Interviewer: The target is a helix-turn-helix protein from Hyphomicrobiales: MGEGVKYLTGTQVADRYHITDVTLWRWLKDDGLCFPQPMRINRRRFFREDELVEWERTRSSVSA

The starting binder is a nanobody, numbered sequentially along its chain: QVQLQESGGGLEQPGGSLRLSCATSGVGFLVLGTGWYRQAPGKQRELVATFRLGLPDEYADFVEGRFTISRDNAKNTVYLQMNGLRPEDTAVYYCHAYFLDLETRRHGDYWGQGTQVTVSS

Structure prediction before any mutation:
Amino acid sequence: MGEGVKYLTGTQVADRYHITDVTLWRWLKDDGLCFPQPMRINRRRFFREDELVEWERTRSSVSA
Amino acid sequence: QVQLQESGGGLEQPGGSLRLSCATSGVGFLVLGTGWYRQAPGKQRELVATFRLGLPDEYADFVEGRFTISRDNAKNTVYLQMNGLRPEDTAVYYCHAYFLDLETRRHGDYWGQGTQVTVSS
Repeated sequence: MGEGVKYLTGTQVADRYHITDVTLWRWLKDDGLCFPQPMRINRRRFFREDELVEWERTRSSVSA
Repeated sequence: QVQLQESGGGLEQPGGSLRLSCATSGVGFLVLGTGWYRQAPGKQRELVATFRLGLPDEYADFVEGRFTISRDNAKNTVYLQMNGLRPEDTAVYYCHAYFLDLETRRHGDYWGQGTQVTVSS
């Protein structure tokens, strides 16, 4: 099994992109961004890092 | 390396219109925002309008509702629609992009070479 999926809090996600928590909240509401939605784990909300990485690749310019 | 290509400047009469374009390209970058700045001879560069990912558009007070920023995400292009042009709008207009480098996780910014807008009577 190895290491499991890495999870990030909202604050850690905001830090990842150098944005505020308010900006992150707006990203979550922006259907056009298709930003990964948090999931509930033990009644708390977390983001999957692998979904964030995939979103980043989808939003970047096409590589050769 | 992010690249910016501005176009759409030119000569126009007072009350006229121009549409500026700023195409961004590059690999491994997440563009977090783009903006338009202008610089008239002998003056400091000043903000005109900004488009930031997931945030409301912002405009300088002197725009007075005459300019509109917009984006075509499919083309990674941001536009500045300039209506009601005045002689004081004469300047070089620069596109600016703020981005995140996805490999290094460092932020950076790039400036275009500028496009001349001239408004005369």

Designer: All structures and binding changes here are computed predictions, not measurements.

Interviewer: In the first trial, after V27W and L53Y, does the binder bind more or less avidly?

Designer: Apparently neither; predicted binding looks unchanged. These mutations put aromatic rings into CDR1 and CDR2, but the model cannot place the binder reliably with or without them. The start remains the reference, our running best.

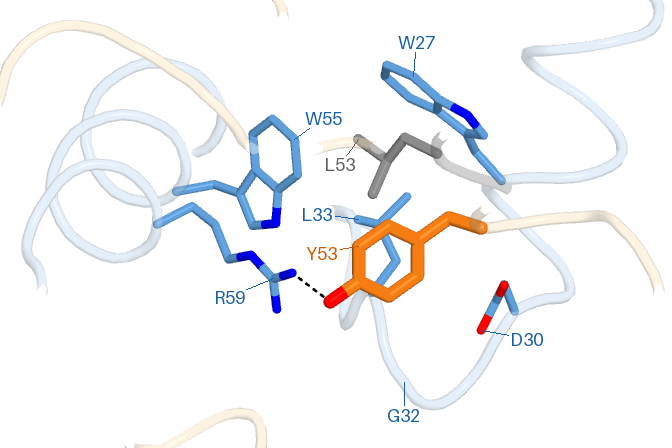
L53Y near target Trp27, Leu33 and Trp55, with the old side chain gray, the new one orange and target residues blue. Only one of the repeated predictions is pictured each time, with dashes for its possible hydrogen bonds; the description keeps to bonds found in a majority of the models.

Interviewer: True or false: F29L with L32M makes it a weaker binder.

Designer: False, it is predicted to become stronger, and both CDR1 mutations enter the reference. A well-defined pose appears. The binder's Leu29 hydrogen-bonds through its backbone to target Ser61, while Met32 rests against target Tyr17 and Trp27. Flexible methionine may fit well between those rings, though neither mutation can take sole credit.

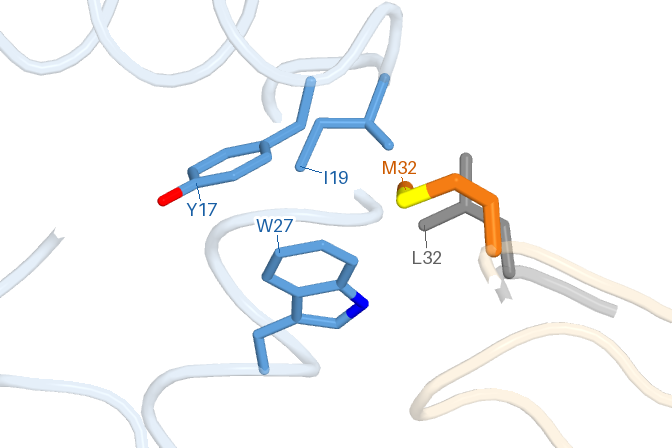
L32M beside target Tyr17, Ile19 and Trp27.

Interviewer: Do L30V and Y98F strengthen its hold?

Designer: No, predicted binding gets weaker and the pose becomes uncertain. In the reference, CDR1's Leu30 nestles against target Tyr17, Trp55 and Arg59, and CDR3's Tyr98 hydrogen-bonds to target His18. Valine has less reach and phenylalanine lacks the hydroxyl, so either could be responsible.

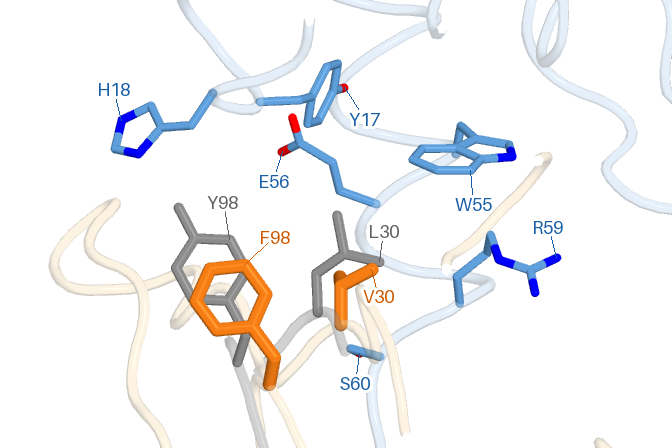
L30V and Y98F near target Tyr17, His18, Trp55 and Arg59.

Interviewer: Is binding better after L102K and H107Q, or not?

Designer: Not. It's predicted to be worse, with no dependable pose. In CDR3, Leu102 lies against target Glu56, and His107 both contacts and hydrogen-bonds with target Tyr17 and His18. Lysine might seem a natural partner for Glu56, but the target's Arg57 is next door, and glutamine gives up histidine's flat ring.

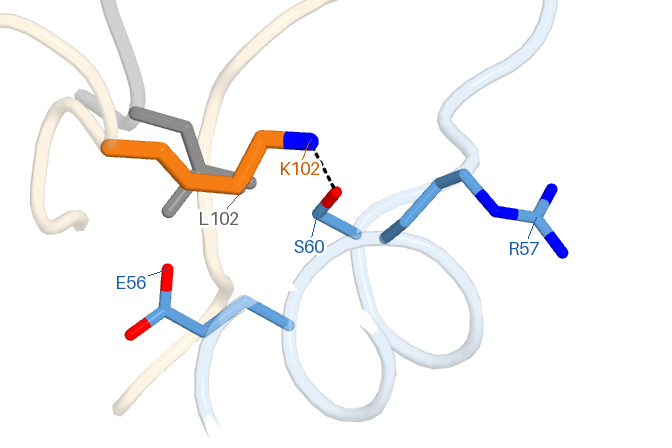
L102K near target Glu56, Arg57 and Ser60.

Interviewer: After L53F and L55V, is binding more or less avid?

Designer: Less avid, the prediction suggests, and the placement is unresolved. The reference's CDR2 covers a helical patch: Leu53 touches target Trp27, Leu33 and Trp55, with a backbone hydrogen bond to Trp27, while Leu55 meets target Thr23 and Arg26. Phenylalanine may crowd the first site, or valine fall short of the second.

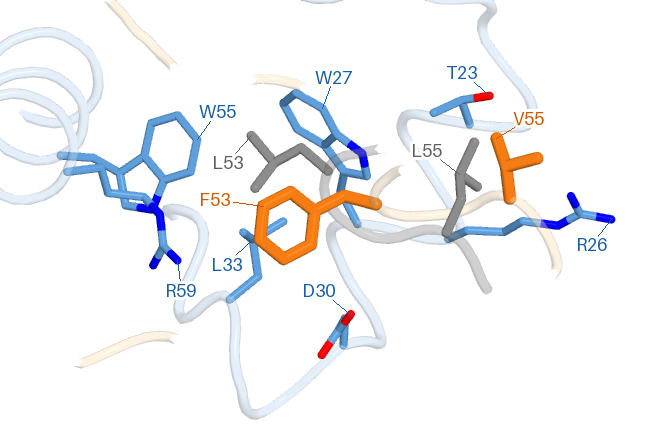
L53F and L55V near target Thr23, Arg26, Trp27 and Leu33.

Interviewer: True or false: L53Y with R105H weakens binding.

Designer: True, it is modelled as far weaker, without a clear pose. Histidine, mostly neutral, would give up the salt bridge from CDR3's Arg105 to target Glu56, while also easing repulsion from target Arg16. Tyrosine may be too bulky for Leu53's site. Its harmless showing earlier says little, since that binder had no settled pose to lose.

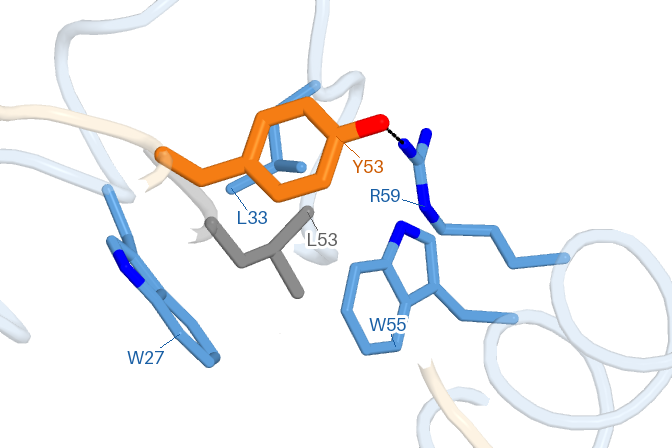
L53Y among target Trp27, Leu33, Trp55 and Arg59.

Interviewer: Do L29H and L30Y strengthen the binder's grip?

Designer: No, computed binding gets much weaker, and no convincing pose remains. Tyrosine may overfill the space Leu30 occupies among target Tyr17, Trp55 and Arg59. Histidine could in principle keep Leu29's backbone bonds to target Ser61, provided the loop holds its shape.

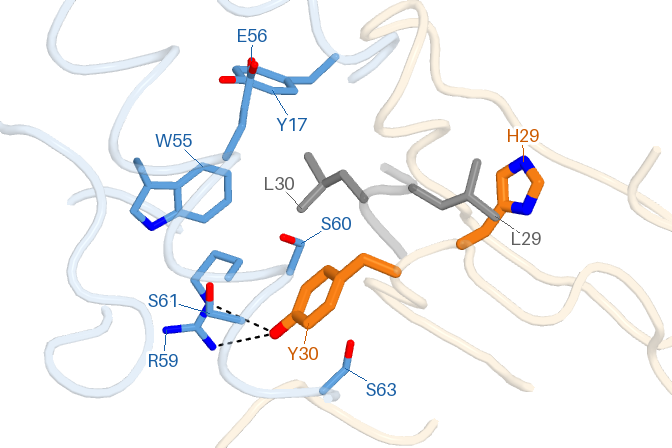
L29H and L30Y near target Tyr17, Trp55, Arg59 and Ser61.

Interviewer: Is binding better after G54R and L55W, or not?

Designer: Not; it is expected to be worse, and the pose is in doubt. CDR2's Gly54 only grazes target Arg26, Trp27, Asp30 and Leu33. Arginine could pair with that aspartate, but adds bulk and positive charge near Arg26. Tryptophan may also be too large for Leu55's place against target Thr23 and Arg26.

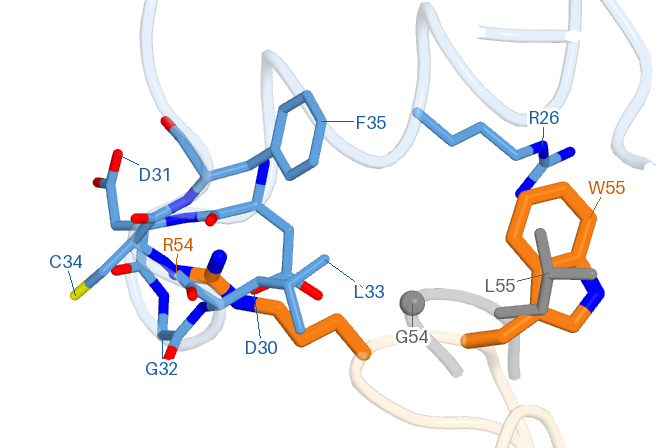
G54R and L55W laid onto the reference pose, near target Arg26, Asp30 and Leu33.

Interviewer: After G26L and L30Y, does it bind more or less avidly?

Designer: Far less avidly, the model suggests, with no trustworthy pose. CDR1's Gly26 makes a backbone hydrogen bond to target Ser61, perhaps in a conformation leucine resists. Both large losses involving L30Y cast suspicion on that tyrosine, although it never appears alone.

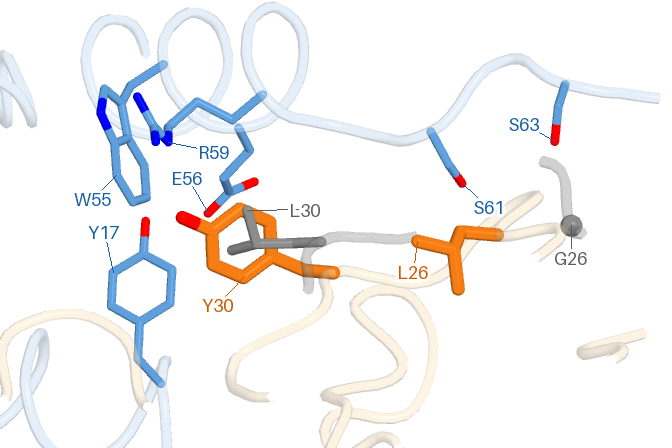
G26L and L30Y laid onto the reference pose, near target Tyr17, Trp55 and Ser61.

Interviewer: True or false: L29M with H107K makes it a weaker binder.

Designer: False; predicted binding barely shifts, so the reference stays. Met29 merely brushes target Ser60, and both it and binder Gly26 lose their bonds to target Ser61. Lys107 still leans on target His18, but His107's hydrogen bonds and Tyr17 contact go, as does binder Tyr98's bond to His18. Possibly compensating, binder Arg105 gains contact with target Arg16 and a backbone hydrogen bond to His18.

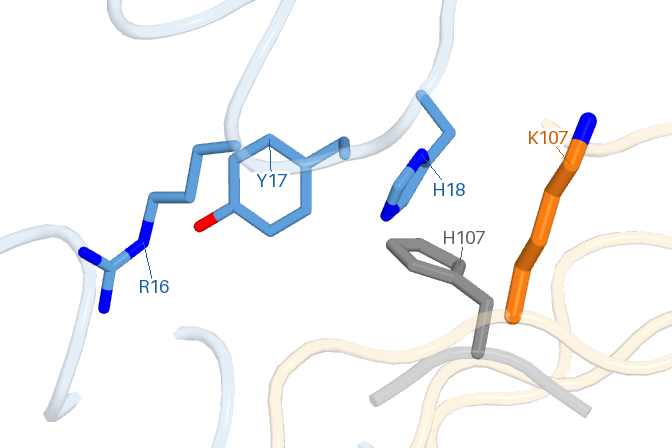
H107K beside target Arg16, Tyr17 and His18.

Interviewer: Do V27Y and R105Q strengthen its hold?

Designer: No, modelled binding weakens and the binder's position becomes unclear. CDR1's Val27 only skims target Ser61 and Ser63, so tyrosine has no obvious pocket to fill. Neutral glutamine cannot form Arg105's salt bridge to target Glu56. Both replacements of that arginine accompany losses, suggesting its charge is useful.

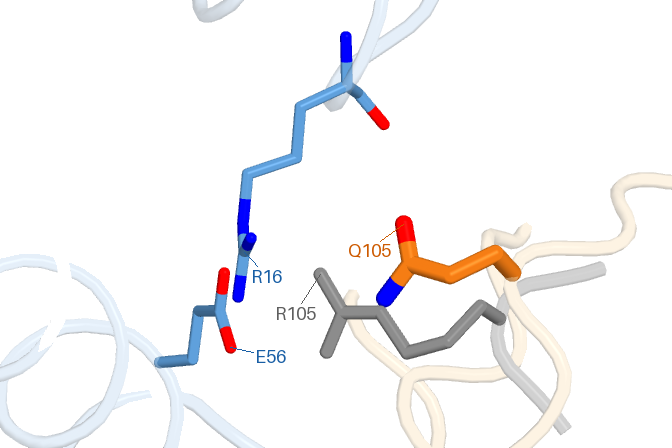
R105Q near target Arg16 and Glu56.

Interviewer: Is binding better after V27G and L102F, or not?

Designer: Not. It's computed to be worse, again with an uncertain pose. Glycine removes Val27's light contact and may loosen CDR1, while a rigid ring may fit less well than Leu102 against target Glu56.

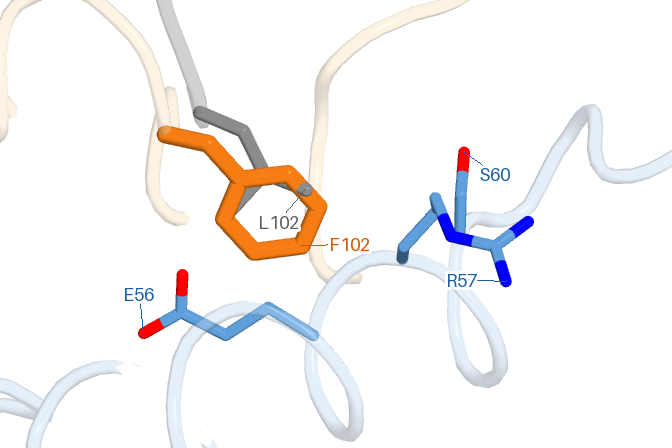
L102F near target Glu56, Arg57 and Ser60.

Interviewer: After L102I and H107F, is binding more or less avid?

Designer: Far more avid, by prediction, and this becomes the reference. Ile102 extends leucine's contact with target Glu56 to Arg57 and Ser60. Phe107 gives up histidine's hydrogen bonds but stays against target Tyr17 and His18. I infer that close nonpolar fit matters more here than those bonds, though the two contributions cannot be separated.

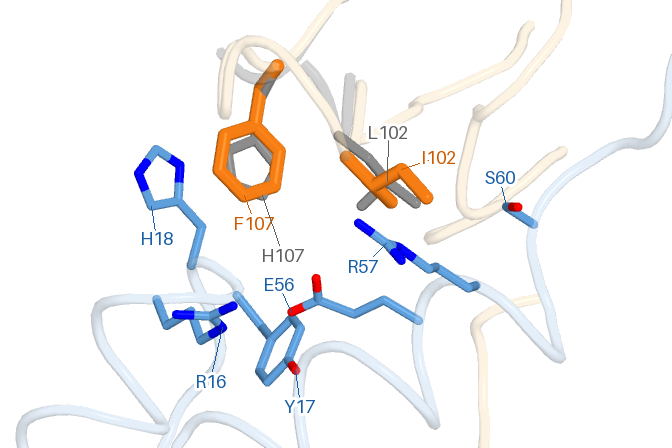
L102I and H107F with target Tyr17, His18, Glu56, Arg57 and Ser60.

Interviewer: True or false: F99L with E103Y weakens binding.

Designer: False, it is predicted to strengthen, and both mutations are carried forward. Neither CDR3 position touches the target consistently, before or after, so contacts don't explain the gain. A change in loop shape or charge is possible.

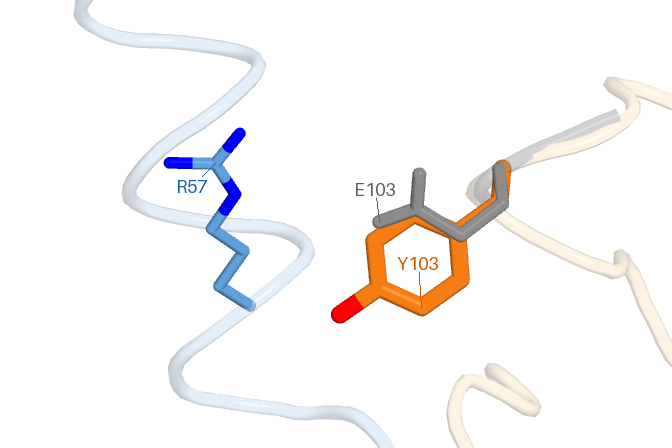
E103Y near target Arg57.

Interviewer: Do L29Q and P56R strengthen the grip?

Designer: No, predicted binding stays roughly where it was, and neither is kept. Gln29 preserves the backbone bonds to target Ser61, which need no particular side chain. In CDR2, Arg56 loses proline's faint contact with target Arg26. Elsewhere, binder Asn76 gains a hydrogen bond to target Ser63, while binder Gly28 loses one to Ser61.

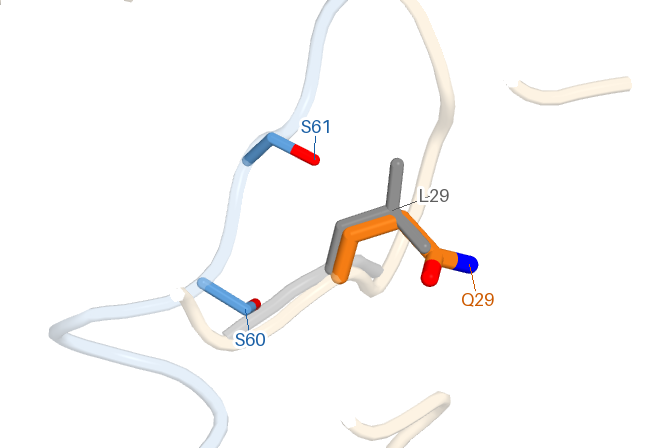
L29Q beside target Ser60 and Ser61.

Interviewer: Is binding better after G33A and E58K, or not?

Designer: Better, yes, in the prediction, and both join the reference. Neither position makes lasting target contact, old or new, so the cause is unclear. Alanine might stiffen CDR1, and lysine reverses a charge in CDR2.

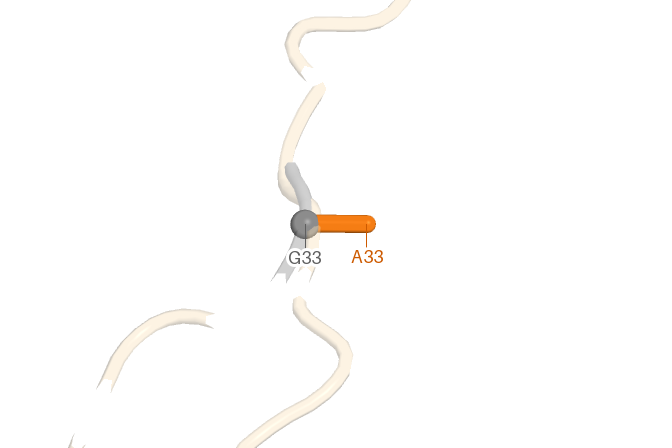
G33A, with no target residue close enough to draw.

Interviewer: Which design is best overall?

Designer: This last one, carrying F29L, L32M, G33A, E58K, F99L, L102I, E103Y and H107F. It has a well-defined modelled interface and is predicted to bind far better than the start: QVQLQESGGGLEQPGGSLRLSCATSGVGLLVMATGWYRQAPGKQRELVATFRLGLPDKYADFVEGRFTISRDNAKNTVYLQMNGLRPEDTAVYYCHAYLLDIYTRRFGDYWGQGTQVTVSS

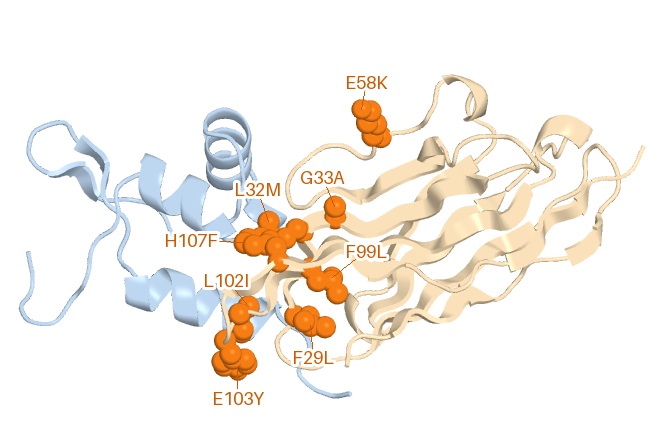
The final complex, with the target pale blue, the binder pale orange and side chains that differ from the start as orange spheres.

Interviewer: What does this target want from a binder?

Designer: The predictions favor medium-sized nonpolar side chains on its aromatic surface: binder Leu30, Met32, Leu53 and Leu100 together cover target Tyr17, Trp27, Leu33 and Trp55, with binder Leu55 against target Thr23 and Arg26. They also favor a CDR1 backbone, from Gly26 to Leu29, that hydrogen-bonds to target Ser61.

In CDR3, they favor Phe107 against target Tyr17 and His18, Tyr98's hydroxyl for His18, compact Ile102 along target Glu56, Arg57 and Ser60, and positive Arg105 for Glu56.

They argue against aromatic rings at binder positions 30, 53, 55 and 102, shortening Leu30 or Leu55, replacing Gly26 or Gly54 with bulky residues, and neutralizing Arg105. Since every mutation came paired with another, each single-position preference remains an inference.